# Reshaping a Nanobody Interface on a Polyketide Cyclase

The surface in question lies on a polyketide cyclase from Bacteroidota. The binder, a nanobody, covers two neighboring helical stretches in the first part of the target chain, the loop position between them, and part of another helix near the chain's end. The patch is mixed: small and greasy residues sit beside acidic, basic and hydroxyl-bearing ones, so a binder has to match both shape and polarity.

The structures are models, and every verdict on binding is a prediction drawn from a modeled interface; nothing here was measured.

Target sequence: MAFQISTSILINAPREKVWAIFSDFKAYPNWNPFIRSITGDLAVNKKFKAEIGTMKFSPTLKVFETNSELTWQGRLLFPGIFDGKHTFLLLENELGGTTFIQKEEFRGMLVPFLKKKLRTEIVAGFEDMNKKMKELVEQSEGK

Starting binder sequence: QVQLVESGGGLVQPGRSLRLSCAASGYAVSDSLSAWYRQAPGKQRELVASINSNGSIYYADSVKGRFTISRDNGKNTVYLQMNSLKPEDTAVYYCNVGLHEYWGQGTQVTVSS

Numbering runs straight along each chain as shown, so binder positions may differ from standard antibody schemes.

In the starting model, CDR1 residue L33 packed against the target's A20 and I21, and its backbone hydrogen-bonded to D24. In CDR2, the side chain of N52 hydrogen-bonded to S23 and to the backbone of A20, S53 bonded to D24, N54 bonded to the backbone of S23, and Y58 lay on E16 and K17. In CDR3, L99 met W31, while H100 reached L136, Q139 and S140. Framework residues Y37 and L47 touched S140 and K17.

Each design below was compared with the template, meaning the best design so far. A mutation predicted to improve binding entered the template; any other was set aside.

## D31→W in CDR1

Binder residue D31 sat at the rim of the interface, only grazing the target's K26 and A27. The mutation replaced this small acid with a large aromatic residue. Computationally, the binder carrying D31→W bound far less favorably than the template, which stayed unchanged. The model gave no trustworthy placement for W31, so its contacts cannot be read. One likely factor is the loss of a negative charge close to the positively charged K26.

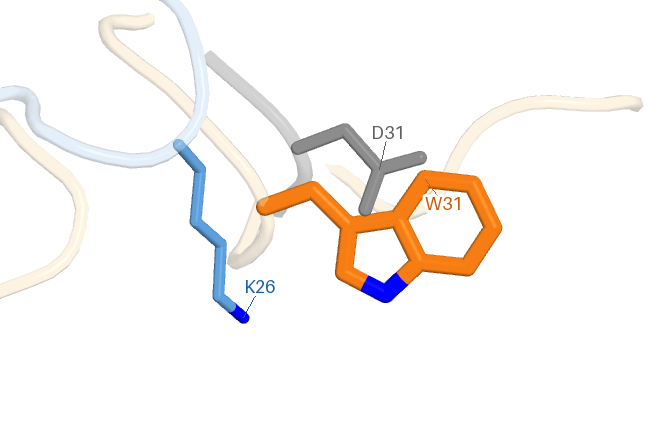
Close-up of D31→W, with the old side chain in gray, the new one in orange and the target's K26 in blue. Dashes in these pictures mark polar contacts in a single prediction; some don't hold up in repeat predictions, and the text doesn't count them.

## D31→G in CDR1

The same aspartate, with its light contacts to K26 and A27, was next cut back to glycine, which has no side chain at all. Introducing D31→G gave a large predicted decline in binding, and the template was kept. Again the modeled pose was too uncertain to interpret. Glycine avoids tryptophan's bulk but also lacks the acid, which fits the idea that the charge near K26 matters.

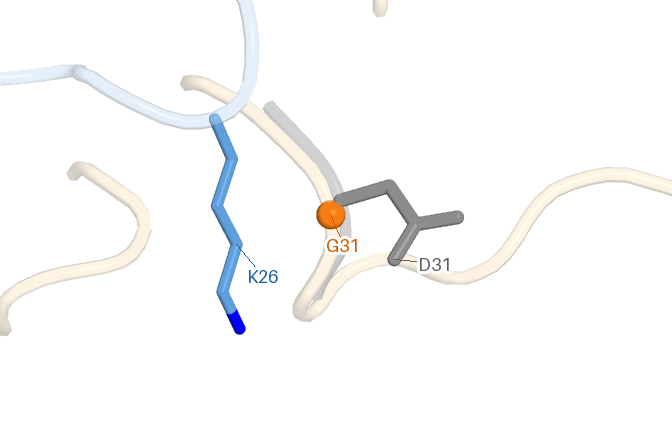
Close-up of D31→G beside the target's K26.

## N52→I in CDR2

N52 was a central polar contact. Its side chain hydrogen-bonded to S23 and to the backbone of A20, and it also packed against D24. The mutation put a branched, greasy side chain there. In the presence of N52→I, predicted binding to the target appeared strongly diminished, so the template did not change. No reliable pose emerged. Isoleucine's side chain cannot form hydrogen bonds, which probably left the polar groups of this site unsatisfied.

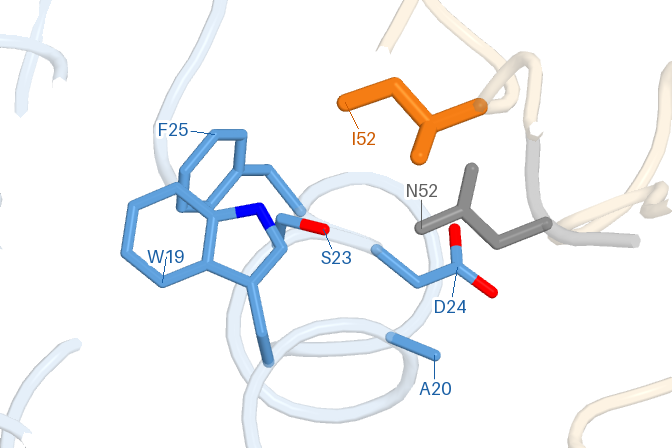
Close-up of N52→I with the target's W19, A20, S23, D24 and F25.

## S32→P in CDR1

S32 made slight contact with the target's D24 and A27. Proline is similar in size but locks part of the backbone into a ring. Introducing S32→P was predicted to lower binding to the target by a wide margin, and the template stood. The model could not place the variant with confidence. Proline's rigidity may have disturbed the CDR1 loop, including neighboring L33, whose backbone bonded to D24.

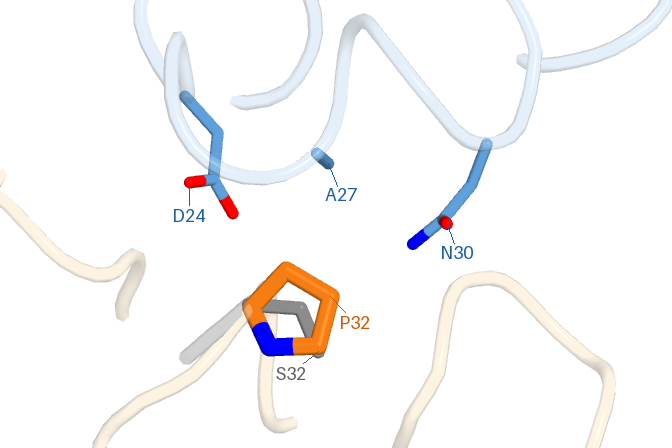
Close-up of S32→P with the target's D24, A27 and N30.

## N52→K in CDR2

This mutation returned to N52 and its bonds to S23 and the A20 backbone, this time with a side chain that stays polar but is longer and positively charged. Computationally, the binder carrying N52→K bound far less favorably than the template, which was retained. Its pose, too, was unreliable. Unlike isoleucine, lysine can hydrogen-bond, so polarity alone was evidently not enough; asparagine's compact amide probably suits the space better.

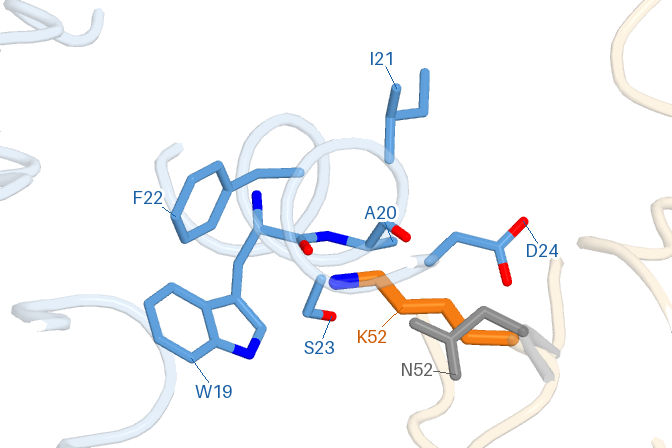
Close-up of N52→K, the variant laid onto the earlier design's pose, with the target's W19, A20, I21, F22, S23 and D24.

## N54→R in CDR2

N54 used its side chain to hydrogen-bond to the backbone of the target's S23. Arginine is much longer and carries a positive charge. Introducing N54→R gave a predicted improvement in binding, and R54 entered the template. The old hydrogen bond gave way to packing against F25, L42 and F64. Arginine's length probably let it reach this greasy, partly aromatic surface, where its flat end group can stack well.

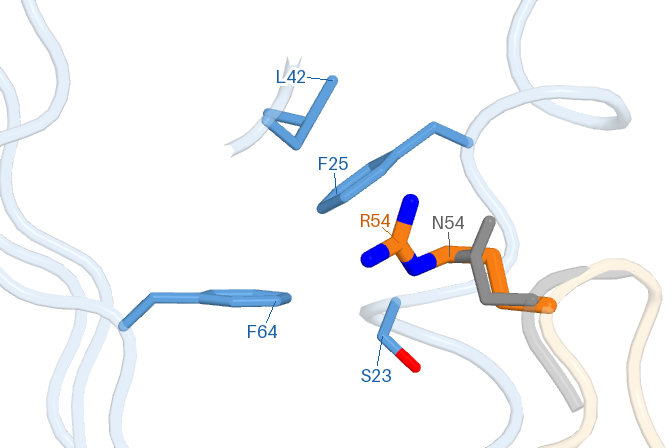
Close-up of N54→R with the target's S23, F25, L42 and F64.

## L99→Y in CDR3

In the template now carrying R54, L99 packed against the target's I21 and W31. Tyrosine offered a broad ring plus a hydroxyl. In the presence of L99→Y, predicted binding to the target appeared enhanced, and Y99 joined the template. The new residue packed on I21, D24, A27, W31 and L136, and hydrogen-bonded to D24. Elsewhere, Y58 lost its contact with P14. The larger ring and the added polar group both plausibly helped, though this mutation alone could not separate them.

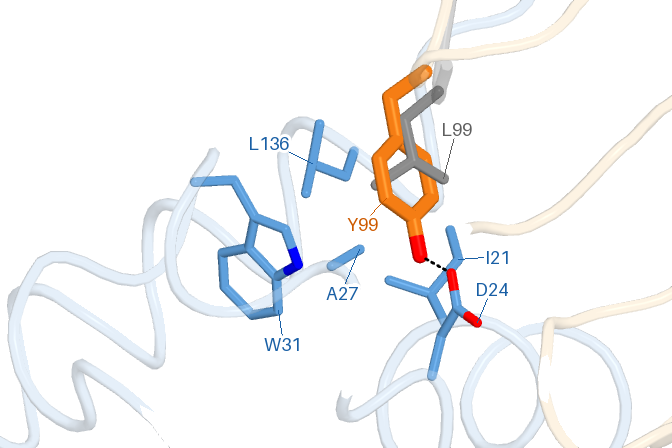
Close-up of L99→Y with the target's I21, D24, A27, W31 and L136.

## S32→D in CDR1

S32 still lay lightly against D24 and A27. Here it became an acid, adding negative charge beside an aspartate of the target. Introducing S32→D was predicted to lower binding, a clear loss though not among the largest, and the template was unchanged. D32 made the same light contacts, while Y99 lost its packing on W31. Repulsion between D32 and the target's D24 is a reasonable explanation.

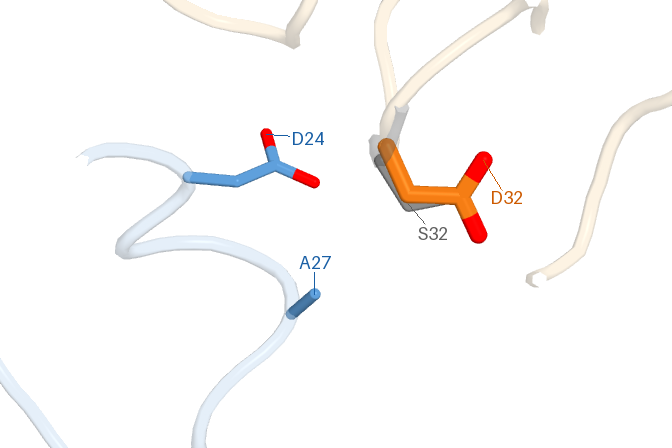
Close-up of S32→D with the target's D24 and A27.

## Y58→V in CDR2

Y58 packed on the target's E16 and K17. Valine is smaller and has neither ring nor hydroxyl. Computationally, the binder carrying Y58→V bound about as well as the template, which was kept. V58 still touched E16 and K17, although L47 lost its contact with K17. The smaller side chain apparently preserved enough of the packing, suggesting that the full tyrosine was not essential here.

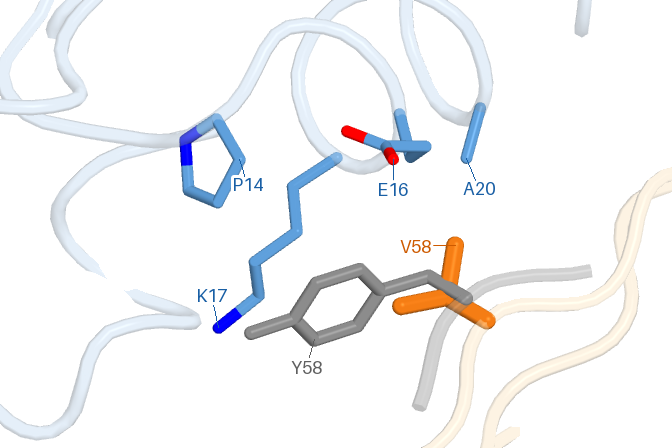
Close-up of Y58→V with the target's P14, E16, K17 and A20.

## S50→G in CDR2

S50 only brushed the target's A20. The mutation removed its short side chain. Introducing S50→G brought essentially no shift in predicted binding, and the template carried on. G50 made no steady contact. Elsewhere, D31 gained a salt bridge with K26 while L33 lost its packing on A20. Those changes may have offset each other, but the contacts do not prove it.

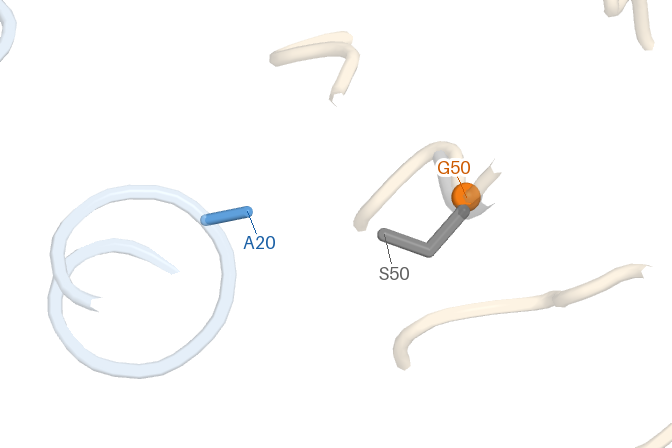
Close-up of S50→G with the target's A20.

## S53→D in CDR2

S53 was closely engaged: both its backbone and its side chain hydrogen-bonded to the target's D24, and it packed against K26. Aspartate is slightly larger and negatively charged. In the presence of S53→D, predicted binding appeared greatly diminished, and the template remained. The whole pose shifted, D53 kept no steady contact with the target, and Y99 lost its packing on A27. Placing a second acid against D24 probably pushed the two surfaces apart.

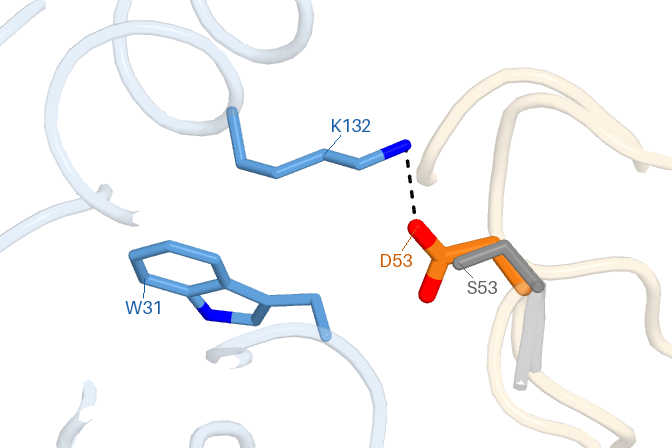
Close-up of S53→D, the old binder laid onto the new pose, with the target's W31 and K132.

## S53→R in CDR2

The same serine, bonded to D24 and resting on K26, was then exchanged for a long, positively charged arginine. Introducing S53→R was predicted to lower binding to the target severely, so the template held. No dependable pose was found. An opposite charge might have been expected to please D24, but K26 is also close by, and arginine is far bulkier than serine. Either could account for the loss.

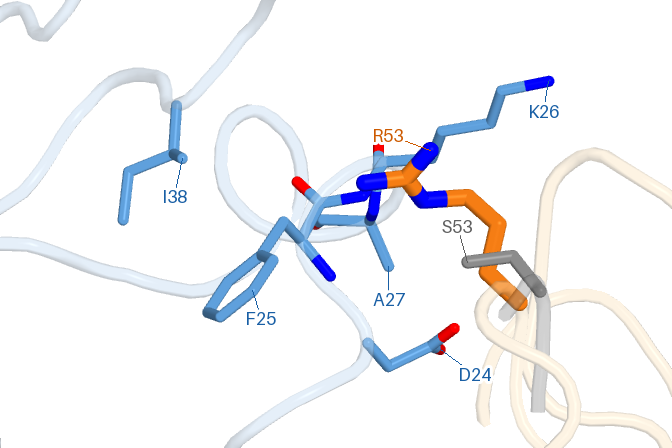
Close-up of S53→R, the variant laid onto the earlier design's pose, with the target's D24, F25, K26, A27 and I38.

## L33→F in CDR1

L33 packed on the target's A20, and its backbone hydrogen-bonded to D24. Phenylalanine is also greasy, but larger and flat. Computationally, the binder carrying L33→F bound far less favorably than the template, which was retained. The variant's placement was not credible enough to interpret. Since greasiness was preserved, the added bulk is the likelier problem.

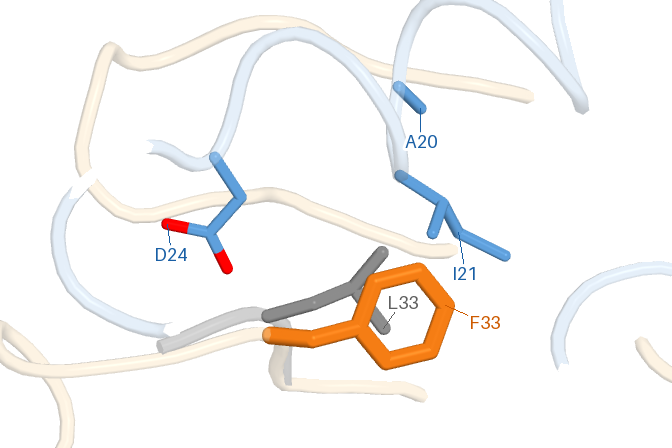
Close-up of L33→F with the target's A20, I21 and D24.

## L33→I in CDR1

A gentler change at L33 kept the same atoms in a different arrangement: isoleucine branches closer to the backbone. The starting contacts were again A20 and the backbone bond to D24. Introducing L33→I gave a plain decline in predicted binding, and the template was not altered. Yet I33 kept both contacts, and D31 even gained a salt bridge with K26. The contacts therefore do not explain the loss; a subtle mismatch in shape is possible.

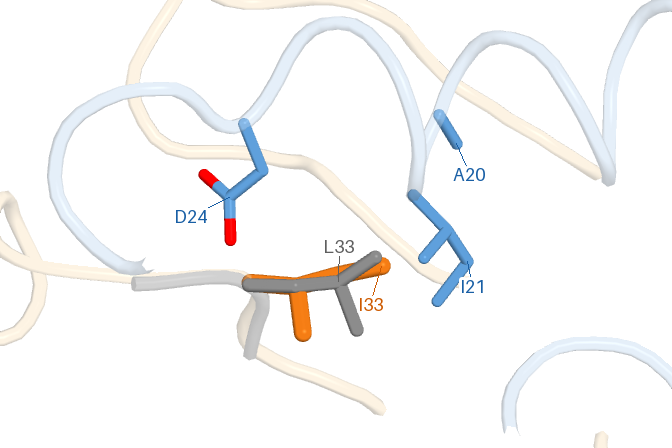
Close-up of L33→I with the target's A20, I21 and D24.

## S56→N in CDR2

S56 lay lightly against the target's W19, A20 and S23. Asparagine kept the site polar but extended it. In the presence of S56→N, predicted binding appeared enhanced, and N56 entered the template. Its own contacts stayed light, now including T66. D31 gained a salt bridge with K26, while R54 lost its packing on S23. The longer polar side chain may help, but the reason is uncertain: the same salt bridge had appeared with S50→G and L33→I without a predicted benefit.

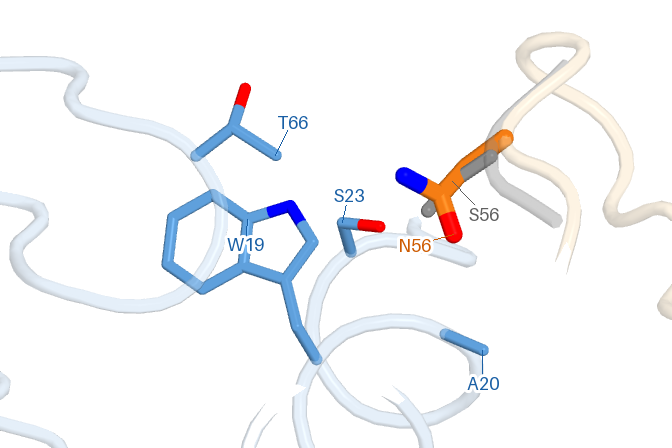
Close-up of S56→N with the target's W19, A20, S23 and T66.

## Y99→F in CDR3

Y99 packed on I21, D24, A27, W31 and L136 and hydrogen-bonded to D24. Phenylalanine keeps the ring and removes only the hydroxyl. Introducing Y99→F was predicted to lower binding to the target dramatically, leaving the template in place. F99 held on to I21 and L136 alone. R54 regained S23, and N56 packed on W19 and bonded to S23, but these gains did not compensate. The hydroxyl's bond to D24 thus appears important to how the ring settles.

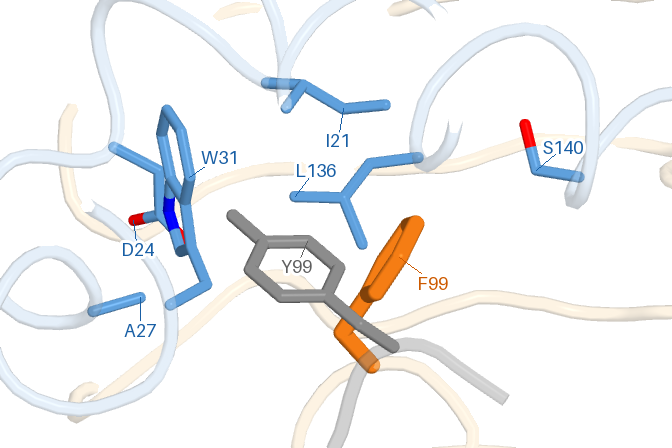
Close-up of Y99→F with the target's I21, D24, A27, W31, L136 and S140.

## D31→F in CDR1

In this template D31 formed a salt bridge with the target's K26. Phenylalanine replaced the acid with a greasy ring. Computationally, the binder carrying D31→F bound much less favorably than the template, which was kept. F31 only skimmed K26, A27 and N30. N52 gained packing on A20, R54 on S23 and N56 on W19, while R54 let go of L42. Losing the charge pairing with K26 is the simplest explanation, and it agrees with the tryptophan and glycine results.

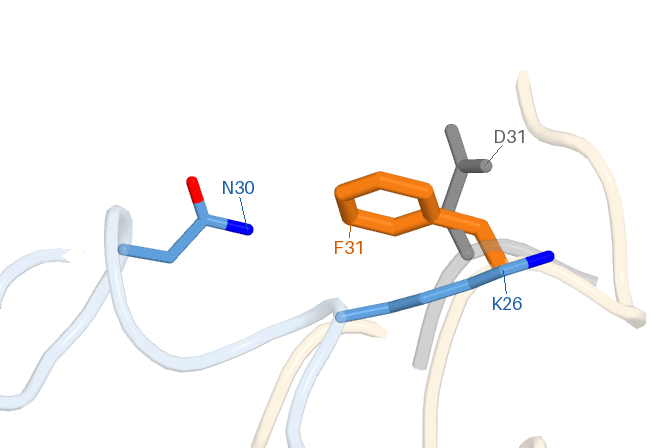
Close-up of D31→F with the target's K26 and N30.

## S30→D in CDR1

S30 made only slight contact with K26. Aspartate placed another negative charge near that lysine. Introducing S30→D left predicted binding essentially where it was, and the template was not replaced. D30 touched K26 just as lightly as before. With D31 already paired to K26, a second acid that forms no firm contact may have little to add.

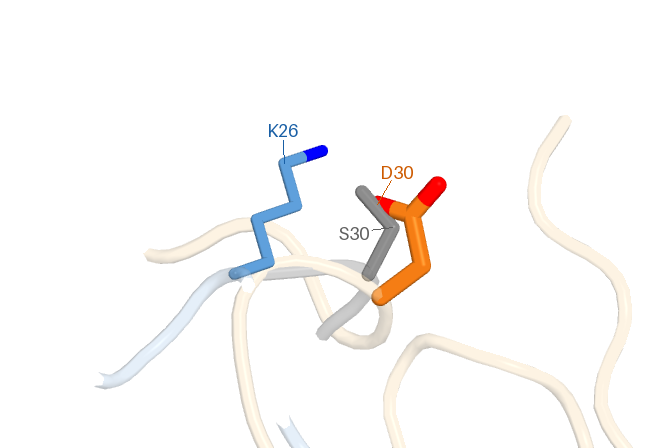
Close-up of S30→D with the target's K26.

## The best design

The best design carried N54→R, L99→Y and S56→N together, and was predicted to bind far better than the starting binder. Its interface was modeled with confidence.

Final binder sequence: QVQLVESGGGLVQPGRSLRLSCAASGYAVSDSLSAWYRQAPGKQRELVASINSRGNIYYADSVKGRFTISRDNGKNTVYLQMNSLKPEDTAVYYCNVGYHEYWGQGTQVTVSS

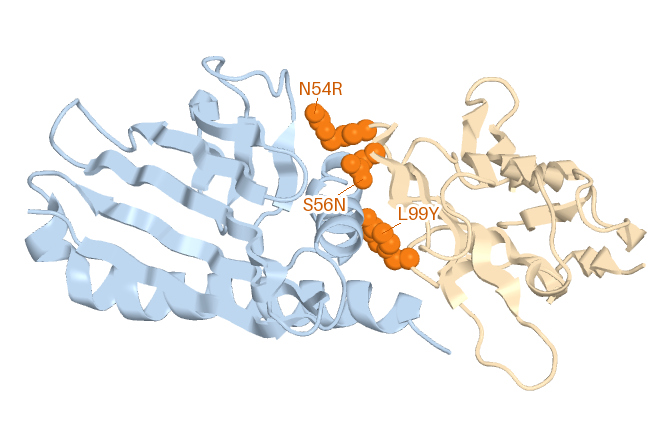
The whole final complex, with the target in pale blue, the binder in pale orange and the side chains that differ from the start as orange spheres.

## What this target wants from a binder

The predictions favor a polar core centered on the loop residue D24 and its neighbors. Position 52 wants a compact amide that can bond to S23 and the A20 backbone; neither a greasy residue nor a long charged one served. Position 53 wants something small such as serine, since both an acid and a bulky base were strongly disfavored. Position 33 favors leucine: phenylalanine was much worse and isoleucine was also worse, though for no visible reason.

Around that core, position 31 should stay acidic to face K26, as every replacement tried there cost a great deal. Extra acids nearby are not a general remedy: one at position 30 changed little, and one at position 32, close to D24, did harm. Proline at position 32 is also best avoided.

Position 99 calls for tyrosine, whose ring covers I21, W31 and L136 while its hydroxyl bonds to D24; leucine and phenylalanine both fared worse. Position 54 favors a long arginine that reaches F25, L42 and F64, and position 56 favors asparagine over serine, for reasons less clear. Positions 50 and 58 look tolerant of the single change tried at each. Y37, L47 and H100 also touch the target, but they were never varied, so their importance remains open.